Researcher: The target is a GAF domain-containing protein from Actinomycetes, or possibly one domain of it: MTTRREQRLAQTFVTLSDTLVDDFDVLDFLTLLAERATTLLEVTAAGVILSDQRGGWHPTAASTEDAHLLQLLATQTHEGPCQDSITTSAPVTSSDLSTEHARWPTFSEAAVSAGFHTAAAVPMRLRRQTIGALTLLDTTPAAVDTNGVQLGQALADQATVGLLHHRALRREETLSEQLQATLHHRVVIEQAKGILAEAGNLTMQQAFQLLREHARVHDRHLTDLANSLTNRTTQPADLLTARPDPTPHNQE

The starting minibinder is: DEKERKLKRNRRTLRVLERFLKHWERELKDTDDDKMRKFYSFFVRIYRIAIKKVERKIKELKE

Predicted starting complex, target first:
Amino acid sequence: MTTRREQRLAQTFVTLSDTLVDDFDVLDFLTLLAERATTLLEVTAAGVILSDQRGGWHPTAASTEDAHLLQLLATQTHEGPCQDSITTSAPVTSSDLSTEHARWPTFSEAAVSAGFHTAAAVPMRLRRQTIGALTLLDTTPAAVDTNGVQLGQALADQATVGLLHHRALRREETLSEQLQATLHHRVVIEQAKGILAEAGNLTMQQAFQLLREHARVHDRHLTDLANSLTNRTTQPADLLTARPDPTPHNQE
Amino acid sequence: DEKERKLKRNRRTLRVLERFLKHWERELKDTDDDKMRKFYSFFVRIYRIAIKKVERKIKELKE
Repeated sequence: MTTRREQRLAQTFVTLSDTLVDDFDVLDFLTLLAERATTLLEVTAAGVILSDQRGGWHPTAASTEDAHLLQLLATQTHEGPCQDSITTSAPVTSSDLSTEHARWPTFSEAAVSAGFHTAAAVPMRLRRQTIGALTLLDTTPAAVDTNGVQLGQALADQATVGLLHHRALRREETLSEQLQATLHHRVVIEQAKGILAEAGNLTMQQAFQLLREHARVHDRHLTDLANSLTNRTTQPADLLTARPDPTPHNQE
Repeated sequence: DEKERKLKRNRRTLRVLERFLKHWERELKDTDDDKMRKFYSFFVRIYRIAIKKVERKIKELKE
């Protein structure tokens, strides 16, 4: 008989695999994965960092803007659970970030100021190399136990396999080319978020949610929509004046 | 019509899950590390459960 935990993980894999049908947007997939990680693990926030294959590491997806900004700080300062997990190619946990000043002085201070007390990071591994990390954050101390780390590692490995699947769909692309393109597309998404936030007087989180919802409703790749806003072939007003669900029953 | 769209979507999801299962089965076969063998076996088990869930949904939609 399968356990309830195994059933929940299998259902999560069904959900994530549904997003991988046909041609899919890698950044939208990684964002969904981070969001599902928070639900499955009952943590406040999650995020994904990817390698640029040149010694640098960059945030690519997060369930919240706070997690995104904290990951950005971590990669700029070269410290934190993600950095340590990448370096050791192993899970790294802290049950209380308020006690981690000696280990991560800048990261722990910023994380605690943002209200986070638990951090865990697990590597995204491909054979002999680490290509990224999944970070888990919670406002409660000791929120990620051994079972949580195991589930987190399963999700990080799913993210890795999702990237391999995407590369196979886009024939003749090396891993380095895929990661570089993904990081470039993240920059474009950040620019699009800024355009929407300014035009609509939105927070960056609201702008990102609007961008993703519009892309999903209109069956567009998140990155393609972001590009169209930055090159002005789509106007912010098209997204800011929300449209009804495009199902046949709701469109007239 | 909606039943037809749901069947098509679930069949495509099944193909993705089967591709991932084959990936993990290959990794399991190729590893000589006991720790990694247990890890890959876990993934194979989870993907088989996920496949059964989608197969059941497809069968229900045909009814």

Modeller: Every structure and binding effect discussed here is computed rather than measured.

Researcher: The binder's Ile49, in its second helix, rests against the target's Thr2 and Ala10. Should Ile49→Gly be avoided?

Modeller: Yes, predicted binding drops, and the mutant has no reliable position on the target. Glycine removes the side chain and tends to loosen helices; either could be responsible.

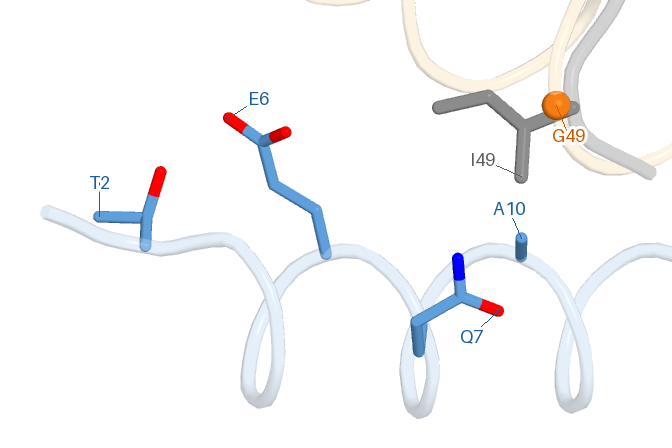
Ile49→Gly near the target's Thr2 and Ala10, with the old side chain gray, the new residue orange and target residues blue. Only one of the repeated predictions is pictured each time, with dashes for its possible hydrogen bonds; some don't hold up in repeat predictions, and the text doesn't count them.

Researcher: In the same helix, Ile46 meets the target's Glu6, Leu9, Ala10 and Phe13. Is complex formation favoured or disfavoured by Ile46→Leu?

Modeller: Disfavoured, in the predictions. Leucine keeps these contacts except Ala10. It is just as large but branches farther from the backbone, which may fit less closely here.

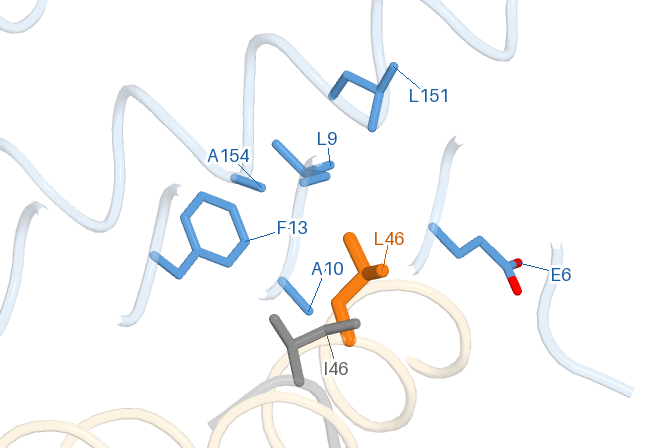
Ile46→Leu beside the target's Glu6, Leu9, Ala10 and Phe13.

Researcher: Phe42, a turn earlier, lies against the target's Leu9. After Phe42→Lys, does the binder bind more or less avidly?

Modeller: Apparently neither; predicted binding looks unchanged. Lysine makes no lasting contact, and the binder also loses touch with the target's Thr2 and, through Ile46, its Glu6. New packing elsewhere, on the target's Phe13, Leu151 and Ala154, may compensate.

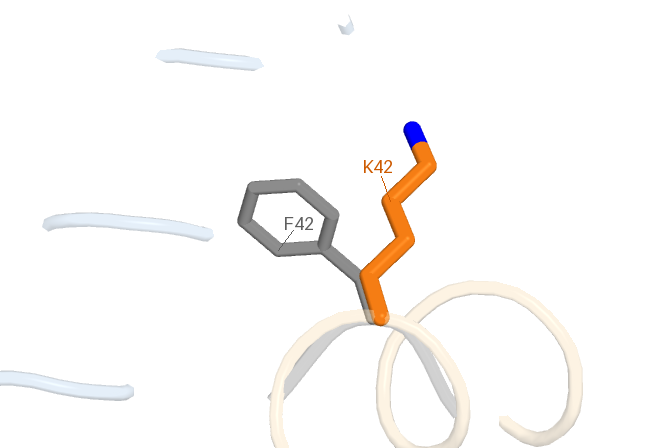
Phe42→Lys, with the old binder laid onto the new pose and no target residue near enough to draw.

Researcher: In the first helix, Arg12 touches the target's Val21 and forms a salt bridge with its Asp22, while Phe20 contacts its Leu20, Val161 and His165. Do Arg12→Ile and Phe20→Tyr make a better or a worse binder?

Modeller: A much worse one, by prediction, with no trustworthy bound arrangement. Losing the charge pair or pushing a hydroxyl into a largely nonpolar patch could be costly, but this mutant cannot separate the two.

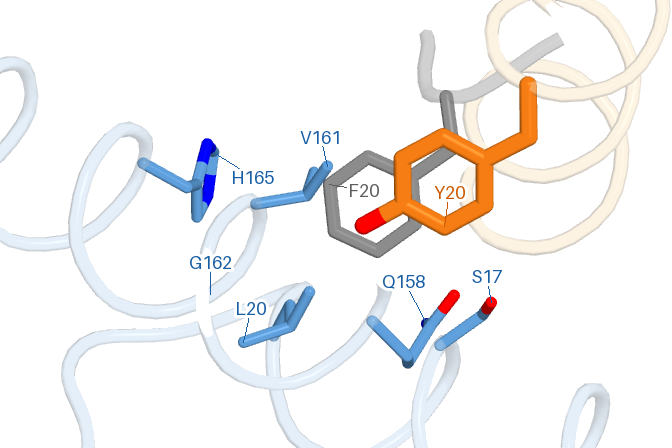
Phe20→Tyr beside the target's Leu20, Val161 and His165.

Researcher: The binder's Val16 sits on the target's Ser17, Leu20 and Val21, and its Val54 on the target's Val14. Should Val16→Trp with Val54→Trp be avoided?

Modeller: Yes, expected binding falls steeply, and the complex is poorly defined. Tryptophan is far bulkier than valine, so one or both rings may hold the helices off the target.

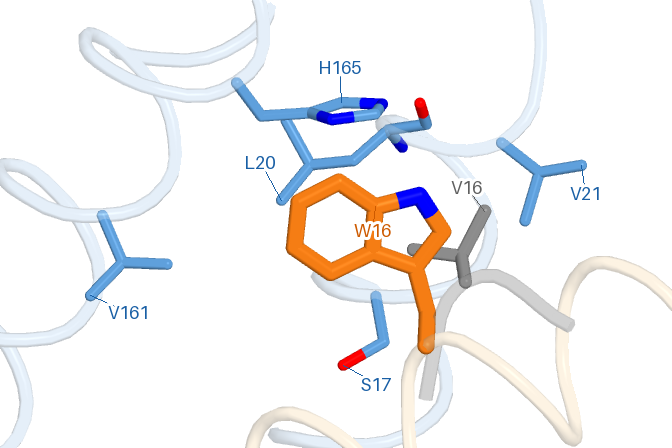
Val16→Trp beside the target's Ser17, Leu20 and Val21.

Researcher: The binder's Phe42 touches the target's Leu9, and its Ala50 faces the target's Ala10. Do Phe42→Tyr and Ala50→Ile favour or disfavour the complex?

Modeller: They strongly disfavour it in the calculations, which find no convincing placement. Alanine against alanine suggests little room for isoleucine, though the tyrosine could also contribute.

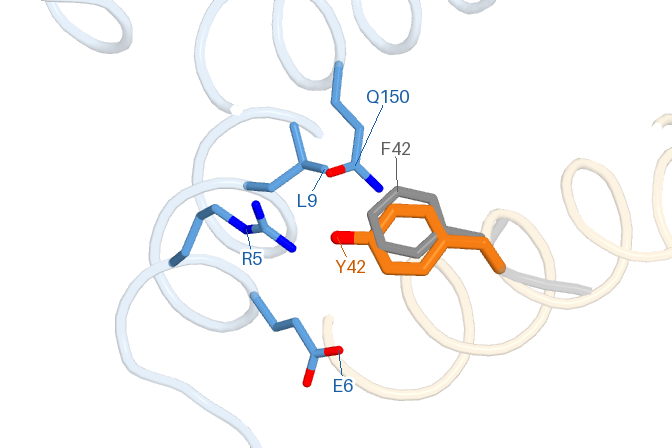
Phe42→Tyr, laid onto the earlier design's pose, near the target's Glu6, Leu9 and Gln150.

Researcher: Take the binder's Val16 again, on the target's Ser17, Leu20 and Val21. After Val16→Leu alone, is binding more or less avid?

Modeller: Much more avid, the predictions suggest, and this becomes the running best. Leucine keeps the target's Leu20 and Val21 and reaches His165 in place of Ser17. The binder's Arg9 adds packing on the target's Asp18, and its Phe42 on Gln150, while its His23 leaves Val161. Leucine suits helices better than valine and may help the whole binder settle.

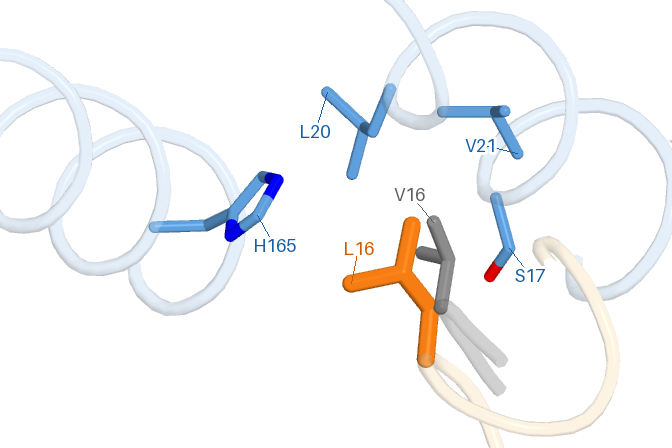
Val16→Leu among the target's Ser17, Leu20, Val21 and His165.

Researcher: The binder's Thr13 touches the target's Ser17 and hydrogen-bonds to its Asp18. Phe43, in the second helix, meets the target's Phe13, Ala154 and Asp157. Do Thr13→Ile and Phe43→Met give a better or a worse binder?

Modeller: A better one, as modelled, so both join Leu16 in the running best. Isoleucine gives up the hydrogen bond and lies against the target's Asp18 and Val21, while the binder's Arg9 loses its packing on Asp18. Methionine keeps the target's Phe13 and Ala154 but leaves Asp157. Added nonpolar contact or methionine's flexibility might help; neither change can be credited alone.

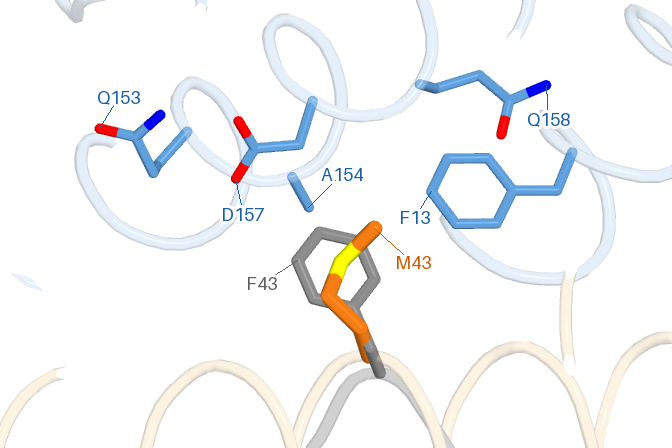
Phe43→Met near the target's Phe13, Ala154 and Asp157.

Researcher: The binder's Arg9 pairs with the target's Asp18 and Asp22 and hydrogen-bonds to the Asp18 backbone. Its Phe20 covers the target's Leu20, Val161 and His165. Should Arg9→Gln with Phe20→His be avoided?

Modeller: Not necessarily; the pair is predicted to be neutral, and the running best stays. Glutamine still hydrogen-bonds to the target's Asp18, and histidine keeps only Val161. The target's Ser17 now meets the binder's Ile13 instead of its Leu17. A polar link may be enough at position 9.

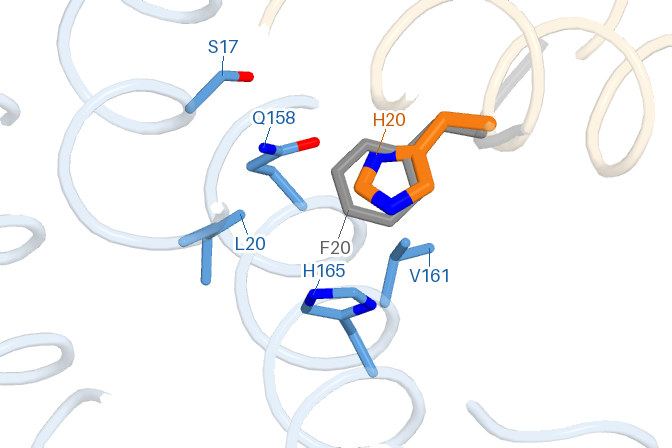
Phe20→His near the target's Leu20, Val161 and His165.

Researcher: Besides Arg9's links to the target's Asp18 and Asp22, the binder has Arg45 packing and pairing with the target's Glu6 and hydrogen-bonding to its Met1 backbone. Is the complex favoured or disfavoured by Arg9→Phe with Arg45→Leu?

Modeller: Heavily disfavoured, by computation, and no dependable structure of it emerges. Both changes put a nonpolar group where acidic side chains had a partner, a plausible cause, though their shares are unknown.

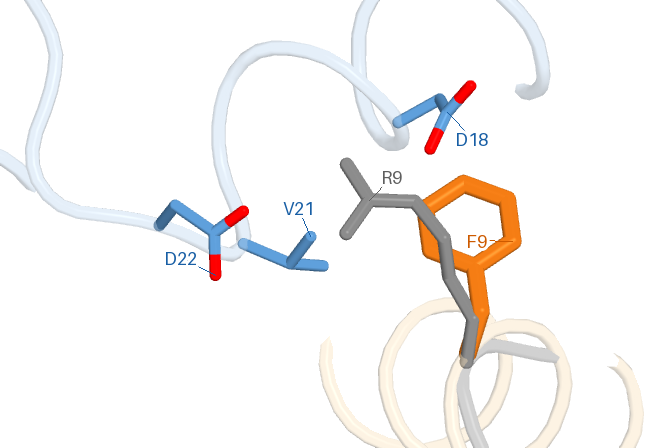
Arg9→Phe, laid onto the earlier design's pose, near the target's Asp18, Val21 and Asp22.

Researcher: The binder's Leu16 now touches the target's Ser17, Leu20, Val21 and His165. After Leu16→Thr, does it bind more or less avidly?

Modeller: Apparently neither; modelled binding is similar, and leucine stays. Threonine only grazes the target's Leu20, Val21 and His165, while the binder's His23 regains Val161. Since threonine is shaped like valine, the contacts don't explain why leucine helped so much earlier yet is replaceable now.

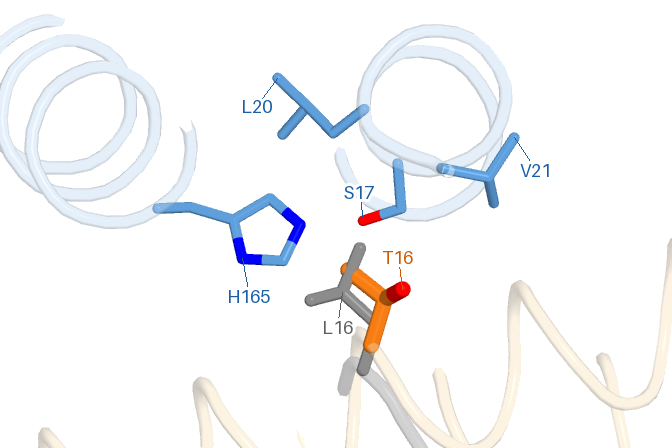
Leu16→Thr among the target's Ser17, Leu20, Val21 and His165.

Researcher: In the second helix, Phe39 lies on the target's Gln153, Ala154 and Asp157, and Ile46 on its Glu6, Leu9, Ala10 and Phe13. Do Phe39→Leu and Ile46→Leu make a better or a worse binder?

Modeller: Neither; it is predicted to stay comparable, and neither change is kept. Leu39 retains only the target's Gln153, Leu46 again misses Ala10, and the binder's His23 picks up Val161. The earlier cost of Ile46→Leu therefore seems to depend on the surrounding sequence.

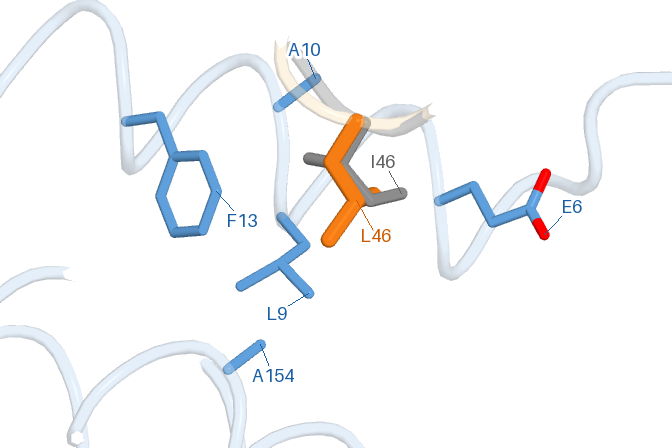
Ile46→Leu near the target's Glu6, Leu9, Ala10 and Phe13.

Researcher: In the first helix, Arg9 engages the target's Asp18 and Asp22, and Leu17 touches its Ser17. Should Arg9→Met with Leu17→His be avoided?

Modeller: Yes, computed binding drops sharply, leaving the binder's placement uncertain. Methionine cannot bond to aspartate as arginine and glutamine do, which fits the other mutants at position 9. However, each carries a second change, and here histidine could be disturbing the packing.

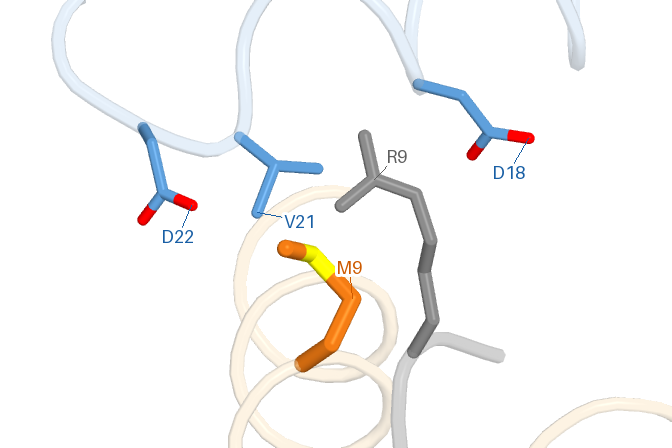
Arg9→Met beside the target's Asp18, Val21 and Asp22.

Researcher: Late in that helix, Glu27 forms a salt bridge with Arg127 in a target loop. Does Glu27→Leu favour or disfavour the complex?

Modeller: Neither; predicted formation is unaffected, and the change is not adopted. Leucine finds no steady partner. The bridge probably adds little, as is common where water competes for the charges.

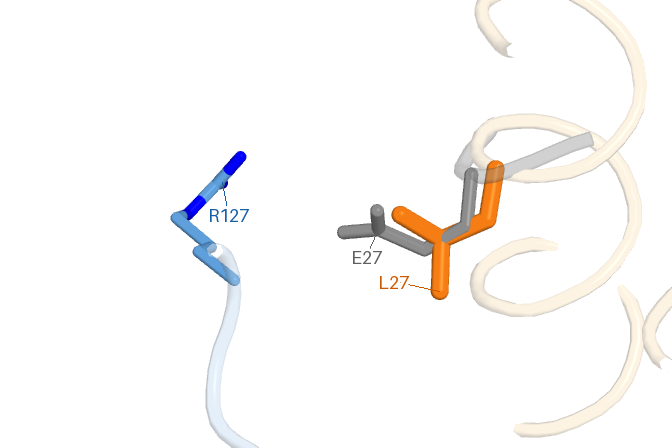
Glu27→Leu near the target's Arg127.

Researcher: The binder's Phe20 still contacts the target's Leu20, Val161 and His165. After Phe20→Val, is binding more or less avid?

Modeller: About the same, the predictions say, so phenylalanine stays. Valine touches only the target's Val161. The binder's Trp24 loses that residue, and its Arg45 stops packing on the target's Glu6. As with histidine, a smaller side chain seems sufficient here.

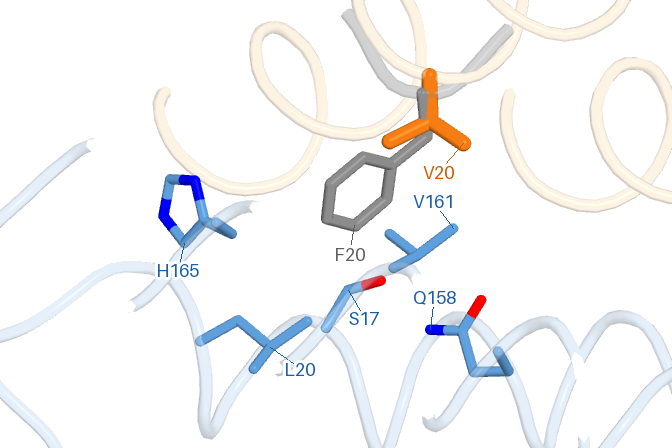
Phe20→Val near the target's Leu20, Val161 and His165.

Researcher: The binder's Phe42 now meets the target's Gln150 as well as its Leu9. On this running best, does Phe42→Lys make a better or a worse binder?

Modeller: A worse one, by prediction. Lysine merely brushes the target's Gln150. The same change was neutral in the starting design, but here the ring has more to lose and no new packing appears to make up for it, which may explain the difference.

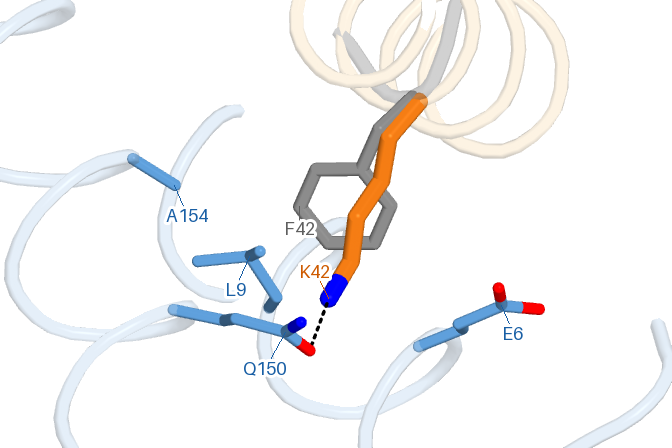
Phe42→Lys near the target's Leu9 and Gln150.

Researcher: Early in the second helix, Met36 just reaches Arg125 on a target strand. Should Met36→Tyr be avoided?

Modeller: Not necessarily; it is expected to be neutral, and is not carried forward. Tyrosine packs against the target's Arg125, as aromatic rings often do with arginine, but the binder's Arg45 loses its packing on the target's Glu6. The two may cancel, or this edge may matter little.

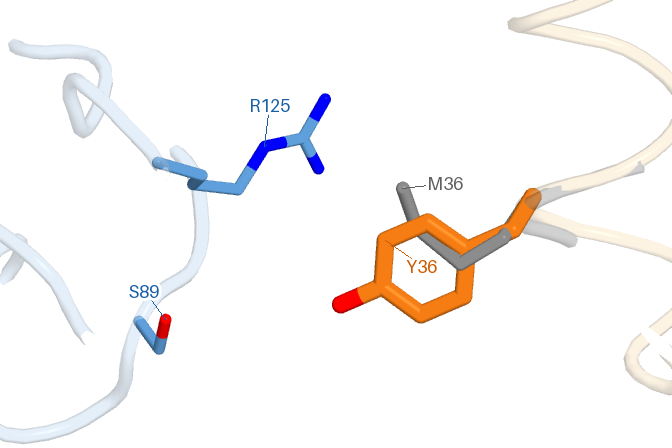
Met36→Tyr near the target's Ser89 and Arg125.

Researcher: The binder's Glu27 pairs with the target's Arg127, and its Met43 rests on the target's Phe13 and Ala154. Is the complex favoured or disfavoured by Glu27→Thr with Met43→Val?

Modeller: Strongly disfavoured, as modelled. Threonine makes no stable contact, and valine loses the target's Phe13, only skimming Ala154 and Asp157. The binder's Phe39 gains the target's Gln150, but its Arg12 loses a hydrogen bond to the Val21 backbone. Since Glu27→Leu was tolerated, the short valine is the likelier cause, although both new residues are also poor helix formers.

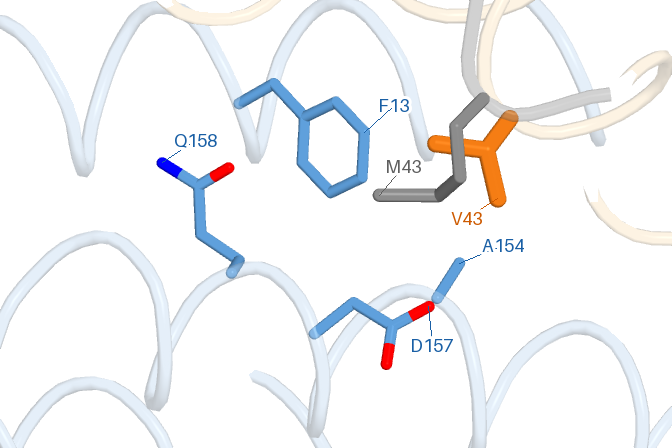
Met43→Val near the target's Phe13, Ala154 and Asp157.

Researcher: Which design is best overall?

Modeller: The one carrying Thr13→Ile, Val16→Leu and Phe43→Met. It is predicted to bind far better than the start, with a confidently modelled interface: DEKERKLKRNRRILRLLERFLKHWERELKDTDDDKMRKFYSFMVRIYRIAIKKVERKIKELKE

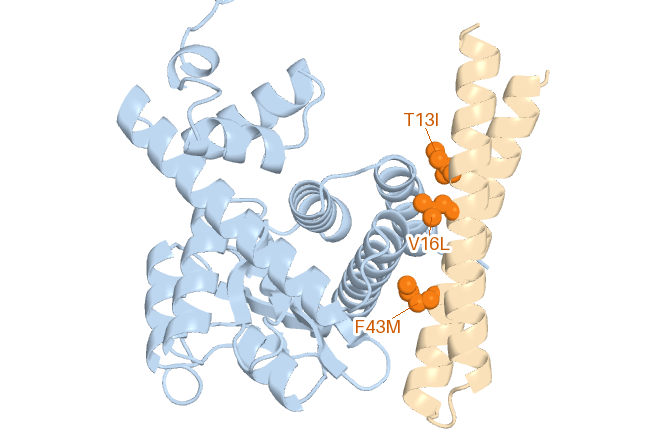
The final complex, with the target pale blue, the binder pale orange and side chains that differ from the start as orange spheres.

Researcher: What does this target want from a binder?

Modeller: The predictions favour two helices with closely fitted nonpolar side chains and polar partners for the target's acidic residues.

On the binder's first helix, they favour Ile13 and Leu16 around the target's Val21, though threonine also serves at 16 in the best design. Position 9 seems to need a hydrogen-bond donor for the target's Asp18, and Arg12 is worth keeping for its Asp22. Positions 20 and 27 are more forgiving.

On the second helix, they favour aromatic Phe42, a long nonpolar side chain at 43 that reaches the target's Phe13, and Ile46, Ile49 and small Ala50 around its Ala10, with Arg45 facing its Glu6.

They disfavour glycine at binder position 49 and, in the best design, lysine at 42. Less certainly, because these changes came in pairs, they argue against tryptophan at 16 or 54, isoleucine at 50, valine at 43, and nonpolar replacements for the arginines at 9, 12 and 45.